Changing a minibinder against a ferritin/DPS domain-containing protein

The target is a ferritin/DPS domain-containing protein: MDDAGEVVGMESSAPASPARAAARGASSPAKTSGRLGAAMLQTPTDLEPEAVEKVASAINGLLADAFSLYMKTKNFHWHVSGPHFRDYHLMLDEHADQIFASTDPLAERVRKIGGKTLRSIGEIMKLRRIQDNDADFVSAADMLGELLADNKAMAAAMRDAHDVCDDAEDVATASLLEDLIDQTERRTWFLFEASRAADQSGH

The starting binder: GDDVDKFEEELYELKDNSGVDFSNEDEFEYLMGKVREIYRKKMDELVEKNGEPFDEPTEEERELYKRYMKVADEIWDEYRRNR

All structures and binding effects described here come from computation, not from experiment.

1. Should F28V, R36Y and R80K go into the binder together? Prediction: yes, they seem to boost binding. On binder helix 2, V28 touches target W189 as phenylalanine does. Y36 swaps a salt bridge with target D87 for a hydrogen bond and extends its packing from E193 and A194 to A197. On helix 3, K80 keeps the salt bridge to target D182 but drops the one to E185. No single change can take the credit, and all three enter the template, the best design so far.

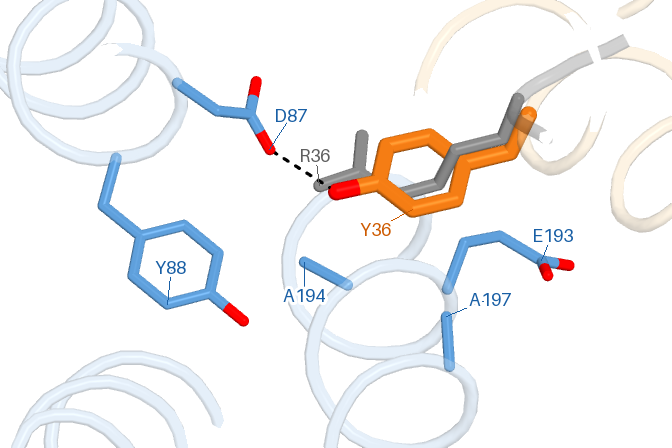
R36Y, with the old side chain in gray, the new one in orange, and target D87, Y88, E193, A194 and A197 in blue. Only one of the repeated predictions is pictured each time, with dashes for its possible hydrogen bonds; only those that persist from model to model count as bonds in the text.

2. Do Y39T, V47E and P53V improve or worsen binding? Prediction: they worsen it greatly. In the template, Y39 on helix 2 hydrogen-bonds to target D87, V47 on the same helix rests against target R86, and loop residue P53 grazes target F85 and R86. The variant cannot be placed reliably on the target, so its contacts are unknown, as is the change most responsible. The template stays.

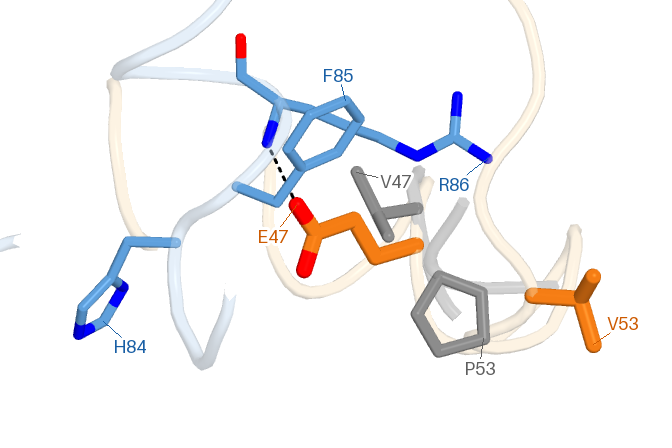
V47E and P53V beside target H84, F85 and R86.

3. True or false: compared with the template, Y65H alters binding very little. Prediction: false, binding deteriorates sharply. Y65 on binder helix 3 lies against target L90, M91 and E94, and with histidine no dependable binding arrangement emerges. The smaller, more polar ring probably covers the leucine and methionine poorly, and tyrosine is kept.

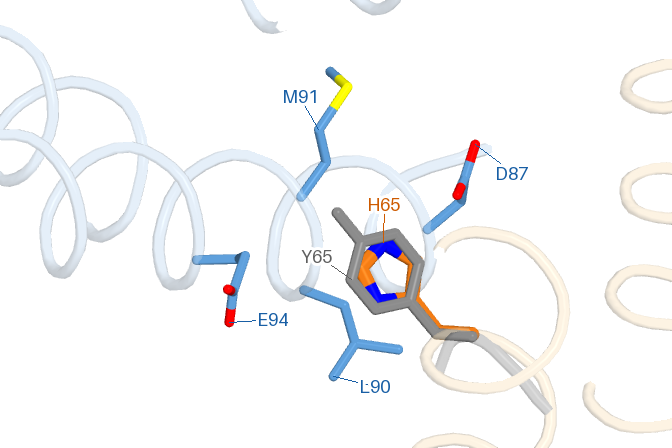
Y65H, laid onto the template's pose, with target D87, L90, M91 and E94.

4. Could D44E give the binder a tighter hold? Prediction: no, a much looser one. D44 on binder helix 2 only brushes target H84, and glutamate keeps the charge while adding one methylene group. Even so, the variant has no trustworthy placement. That faint contact does not explain so large a loss, and D44 stays.

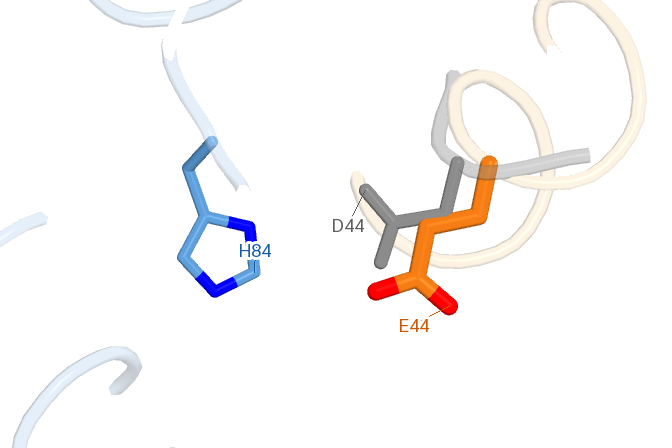
D44E, laid onto the template's pose, with target H84.

5. Is the design with R40M, E52K and Y65I an improvement or a regression in binding? Prediction: a large regression. In the template, R40 on helix 2 forms a salt bridge with target D87 and hydrogen bonds with H84 and Y88, bonds that methionine is ill equipped to replace. E52K reverses a loop charge near target R86, and Y65I removes the ring lying on target L90, M91 and E94. The resulting complex is uncertain, any of the three could contribute, and none is kept.

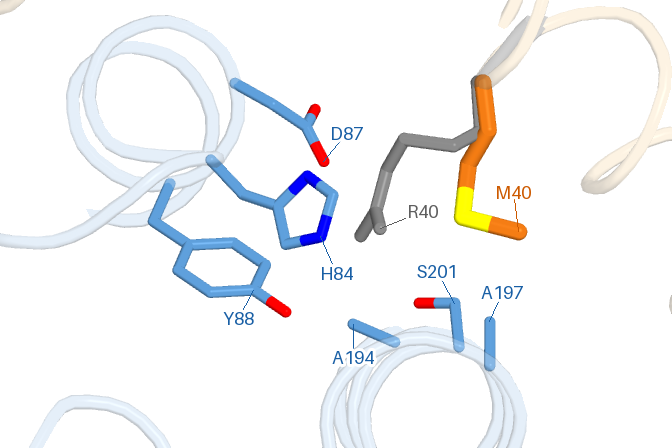
R40M, laid onto the template's pose, with target residues including H84, D87 and Y88.

6. With E61K, does the binder become less sticky toward the target? Prediction: yes, far less sticky. E61 on binder helix 3 lies against target R86 and forms a salt bridge with it. Lysine would set a positive charge beside that arginine, and repulsion may be why no clear binding mode appears. The template is unchanged.

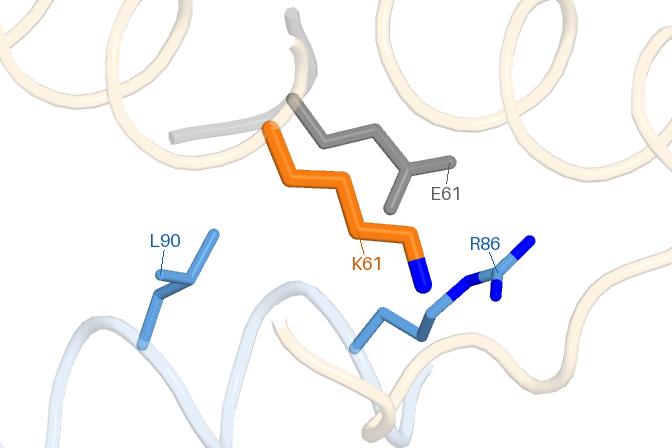
E61K, laid onto the template's pose, with target R86 and L90.

7. Should E61L go into the next round? Prediction: no, it seems to undermine binding. Leucine cannot form the salt bridge with target R86, and this variant also lacks a reliable placement. The loss is smaller than with lysine, which suggests that removing the negative charge is costly and reversing it costlier. E61 stays.

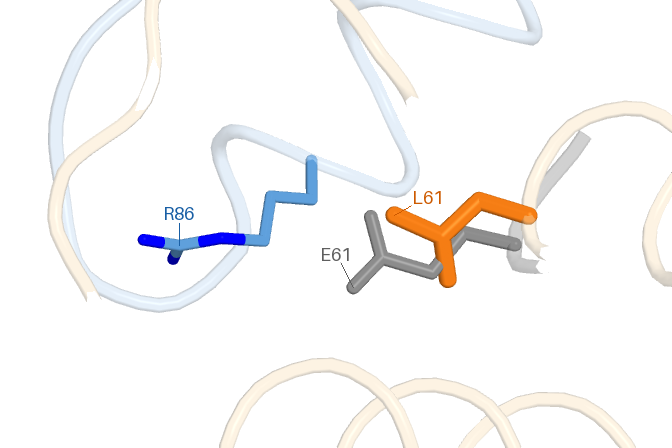
E61L beside target R86.

8. Does R83E improve or worsen binding? Prediction: it worsens it. R83, at the binder's C-terminal tip, forms a salt bridge with target E185, whereas glutamate finds no lasting partner. Binder K80 also loses its bridge to target D182, and binder E29 and R62 lose contacts farther away. This acidic patch of the target appears to prefer a positive neighbor, and R83 is retained.

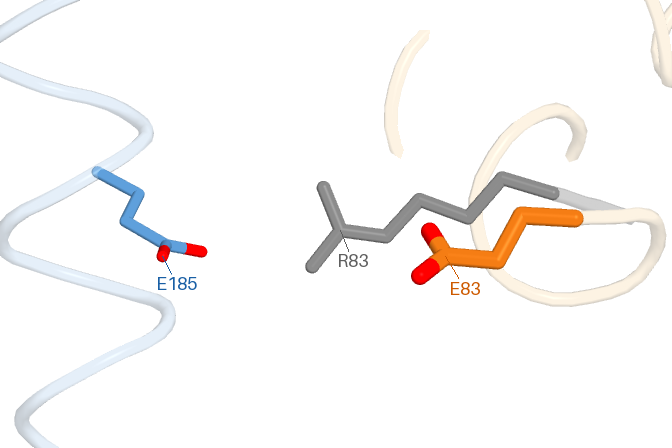
R83E beside target E185.

9. True or false: W76F makes little difference to binding. Prediction: false, binding improves greatly. W76 on binder helix 3 hydrogen-bonds to target D182 and presses against E185, R186 and W189. Phenylalanine keeps only the R186 and W189 contacts. Elsewhere, binder D77 gains a salt bridge to target R186 and binder E29 meets target W189, while some other packing is lost. A smaller, nonpolar ring may simply seat better here, and F76 joins the template.

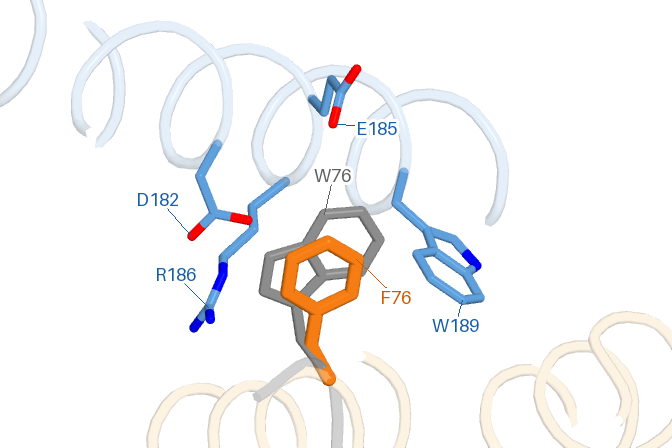
W76F among target D182, E185, R186 and W189.

10. Could F76Y tighten the binder's hold? Prediction: no, it loosens it. Tyrosine keeps the packing against target R186 and W189 and restores a hydrogen bond to D182. Both tryptophan and tyrosine make that bond, and both trail phenylalanine. Perhaps it does not repay the cost of stripping water from the polar groups, or the extra bulk shifts the helix. F76 stays.

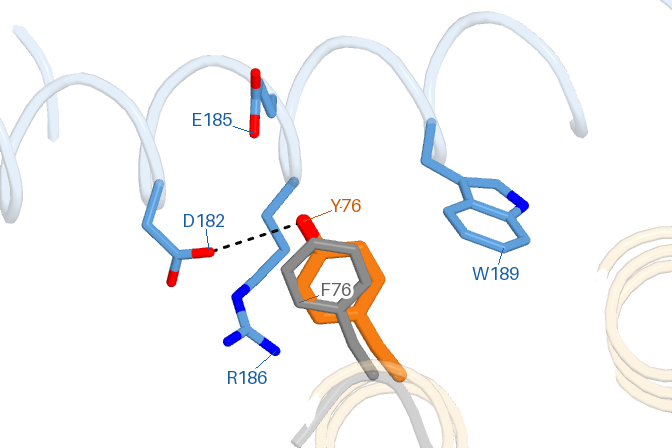
F76Y among target D182, E185, R186 and W189.

11. In terms of binding, do E37L, E56D and D77R amount to an improvement or a regression? Prediction: a regression. On binder helix 2, L37 just reaches target Q200, where glutamate has no steady contact. In the loop, E56D loses a backbone hydrogen bond to target R86. On helix 3, D77R gives up the salt bridge to target R186 and puts a like charge near it. That reversal is a plausible cause, though this design does not isolate it, and all three are dropped.

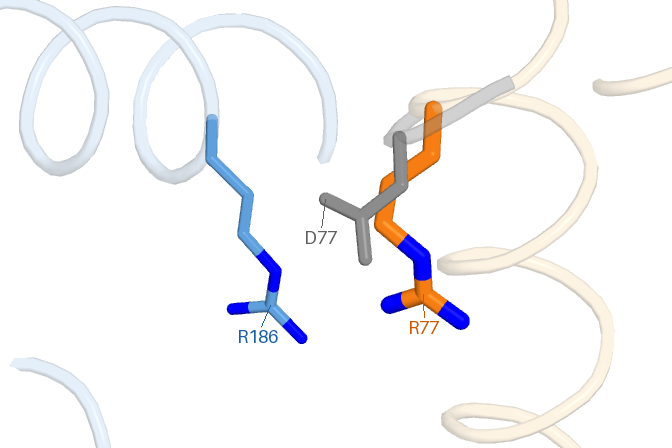
D77R beside target R186.

12. With E29S, E61F and Y65N, is the binder less sticky? Prediction: yes, much less. In the template, E29 on helix 2 touches target W189 and makes a backbone hydrogen bond with R196, while E61 pairs with target R86 and Y65 covers target L90, M91 and E94. The variant's position on the target is unresolved. Single changes at binder positions 61 and 65 already fare poorly, so the result says little about E29S. The template stands.

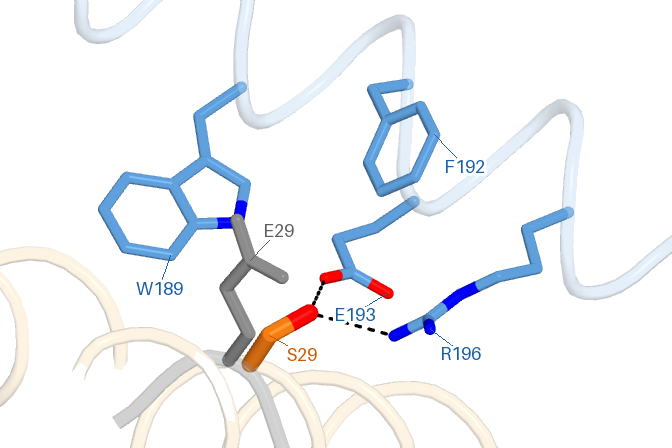
E29S near target W189, F192, E193 and R196.

13. Should M69V be carried into the next round? Prediction: yes, it seems to boost binding. M69 on binder helix 3 touches target E94, whereas valine sits against F190, plausibly a better partner for a compact hydrophobic side chain. Binder V47 and E52 gain backbone hydrogen bonds to target R86, while binder E29, Y36 and E56 lose hydrogen bonds, so the benefit may not be purely local. V69 joins the template.

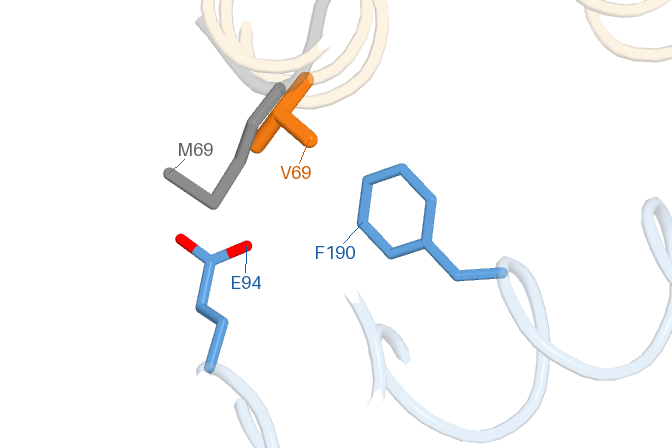
M69V with target E94 and F190.

14. Does D77T strengthen or weaken binding? Prediction: it weakens it. D77 on binder helix 3 forms a salt bridge with target R186, while threonine makes no persistent contact. Nothing else at the interface changes, which points to the charge pair itself as the useful feature. D77 stays.

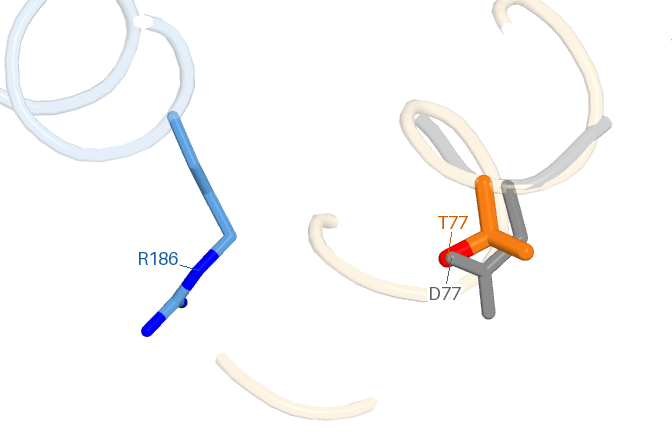
D77T beside target R186.

15. True or false: R40Y leaves binding about the same. Prediction: false, binding falls steeply. On binder helix 2, R40 touches target H84 and forms a salt bridge with D87. Tyrosine keeps the H84 contact, adds a hydrogen bond to it and reaches A197, but the bridge is gone, as is binder V47's backbone bond to target R86. The new contacts apparently cannot make up for the missing charge, and R40 is kept.

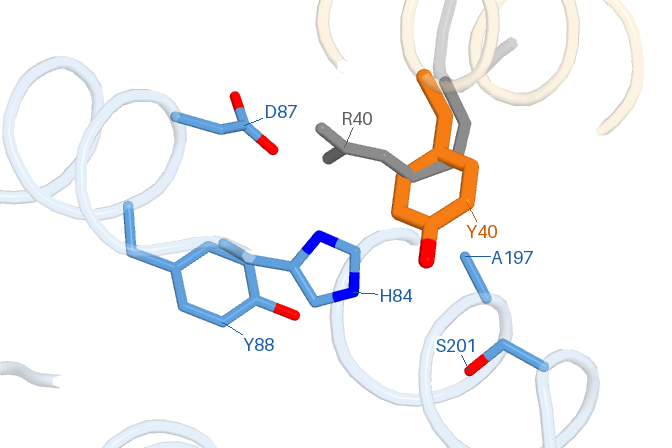
R40Y with target H84, D87, Y88, A197 and S201.

16. Could V69T give a firmer grip on the target? Prediction: no, a weaker one. Threonine has nearly valine's shape and still touches target F190, but it replaces a methyl group with a hydroxyl, probably a poorer match for that nonpolar ring. Binder V47's backbone bond to target R86 and binder K80's packing against target D182 also disappear. V69 stays.

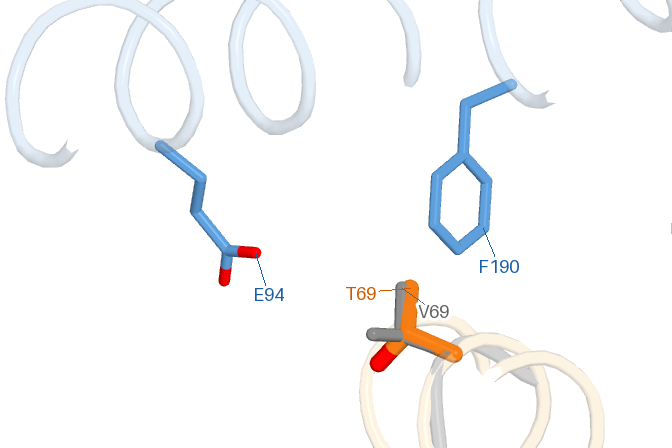
V69T with target E94 and F190.

17. Is R40L an improvement or a regression over the template? Prediction: a large regression in binding. Leucine touches target H84 and D87 but cannot form arginine's salt bridge. Nearby contacts rearrange, with binder Y36 gaining a hydrogen bond to target D87 and binder D44 losing one to target H84. Every uncharged replacement tried at position 40 accompanies a large loss, which suggests that D87 needs a positive partner. R40 remains.

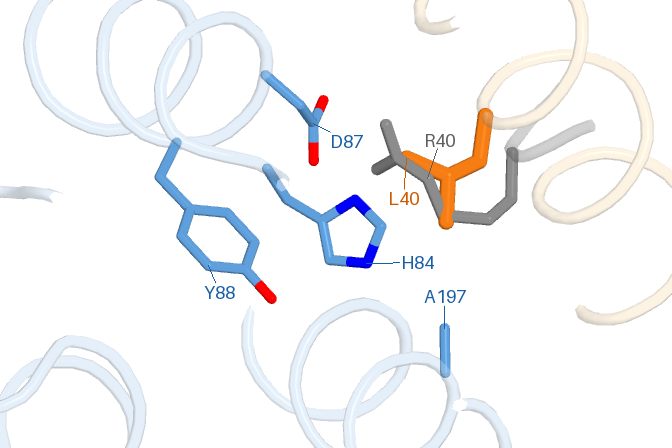
R40L with target H84, D87, Y88 and A197.

The best design overall is design 13, which carries F28V, R36Y, M69V, W76F and R80K. It is predicted to bind far better than the starting binder, and its interface is modelled with confidence.

Its sequence: GDDVDKFEEELYELKDNSGVDFSNEDEVEYLMGKVYEIYRKKMDELVEKNGEPFDEPTEEERELYKRYVKVADEIFDEYKRNR

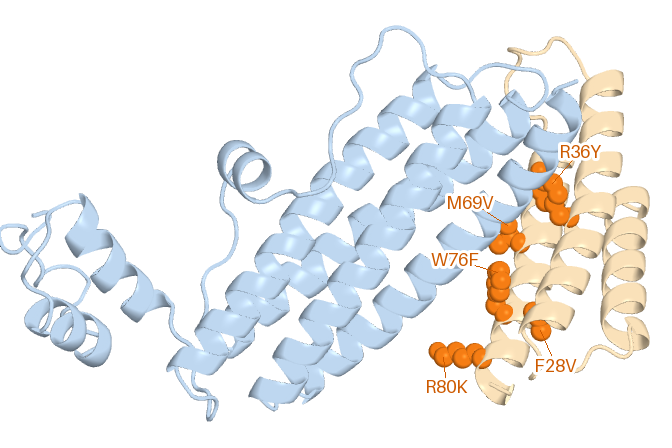
The whole final complex, with the target in pale blue, the binder in pale orange and the side chains that differ from the start as orange spheres.

What does this target want from a binder? Around target W189 and F190, the predictions favor nonpolar side chains of modest size: phenylalanine over tryptophan or tyrosine at binder position 76, and valine over methionine or threonine at 69. Against target L90, M91 and E94, they favor keeping tyrosine at binder position 65.

They also favor matched charges: binder R40 with target D87, binder E61 with target R86, binder D77 with target R186, and binder R83 with target E185. Aspartate is preferred to glutamate at binder position 44, which hydrogen-bonds to target H84 in the final model. Binder V28, Y36 and K80 are supported only as a group.

The predictions argue against neutralizing or reversing those paired charges, and against adding a hydroxyl at binder position 69 or 76. An extra hydrogen bond is not enough reason for a change, since F76Y and R40Y each add one and both are expected to bind more weakly.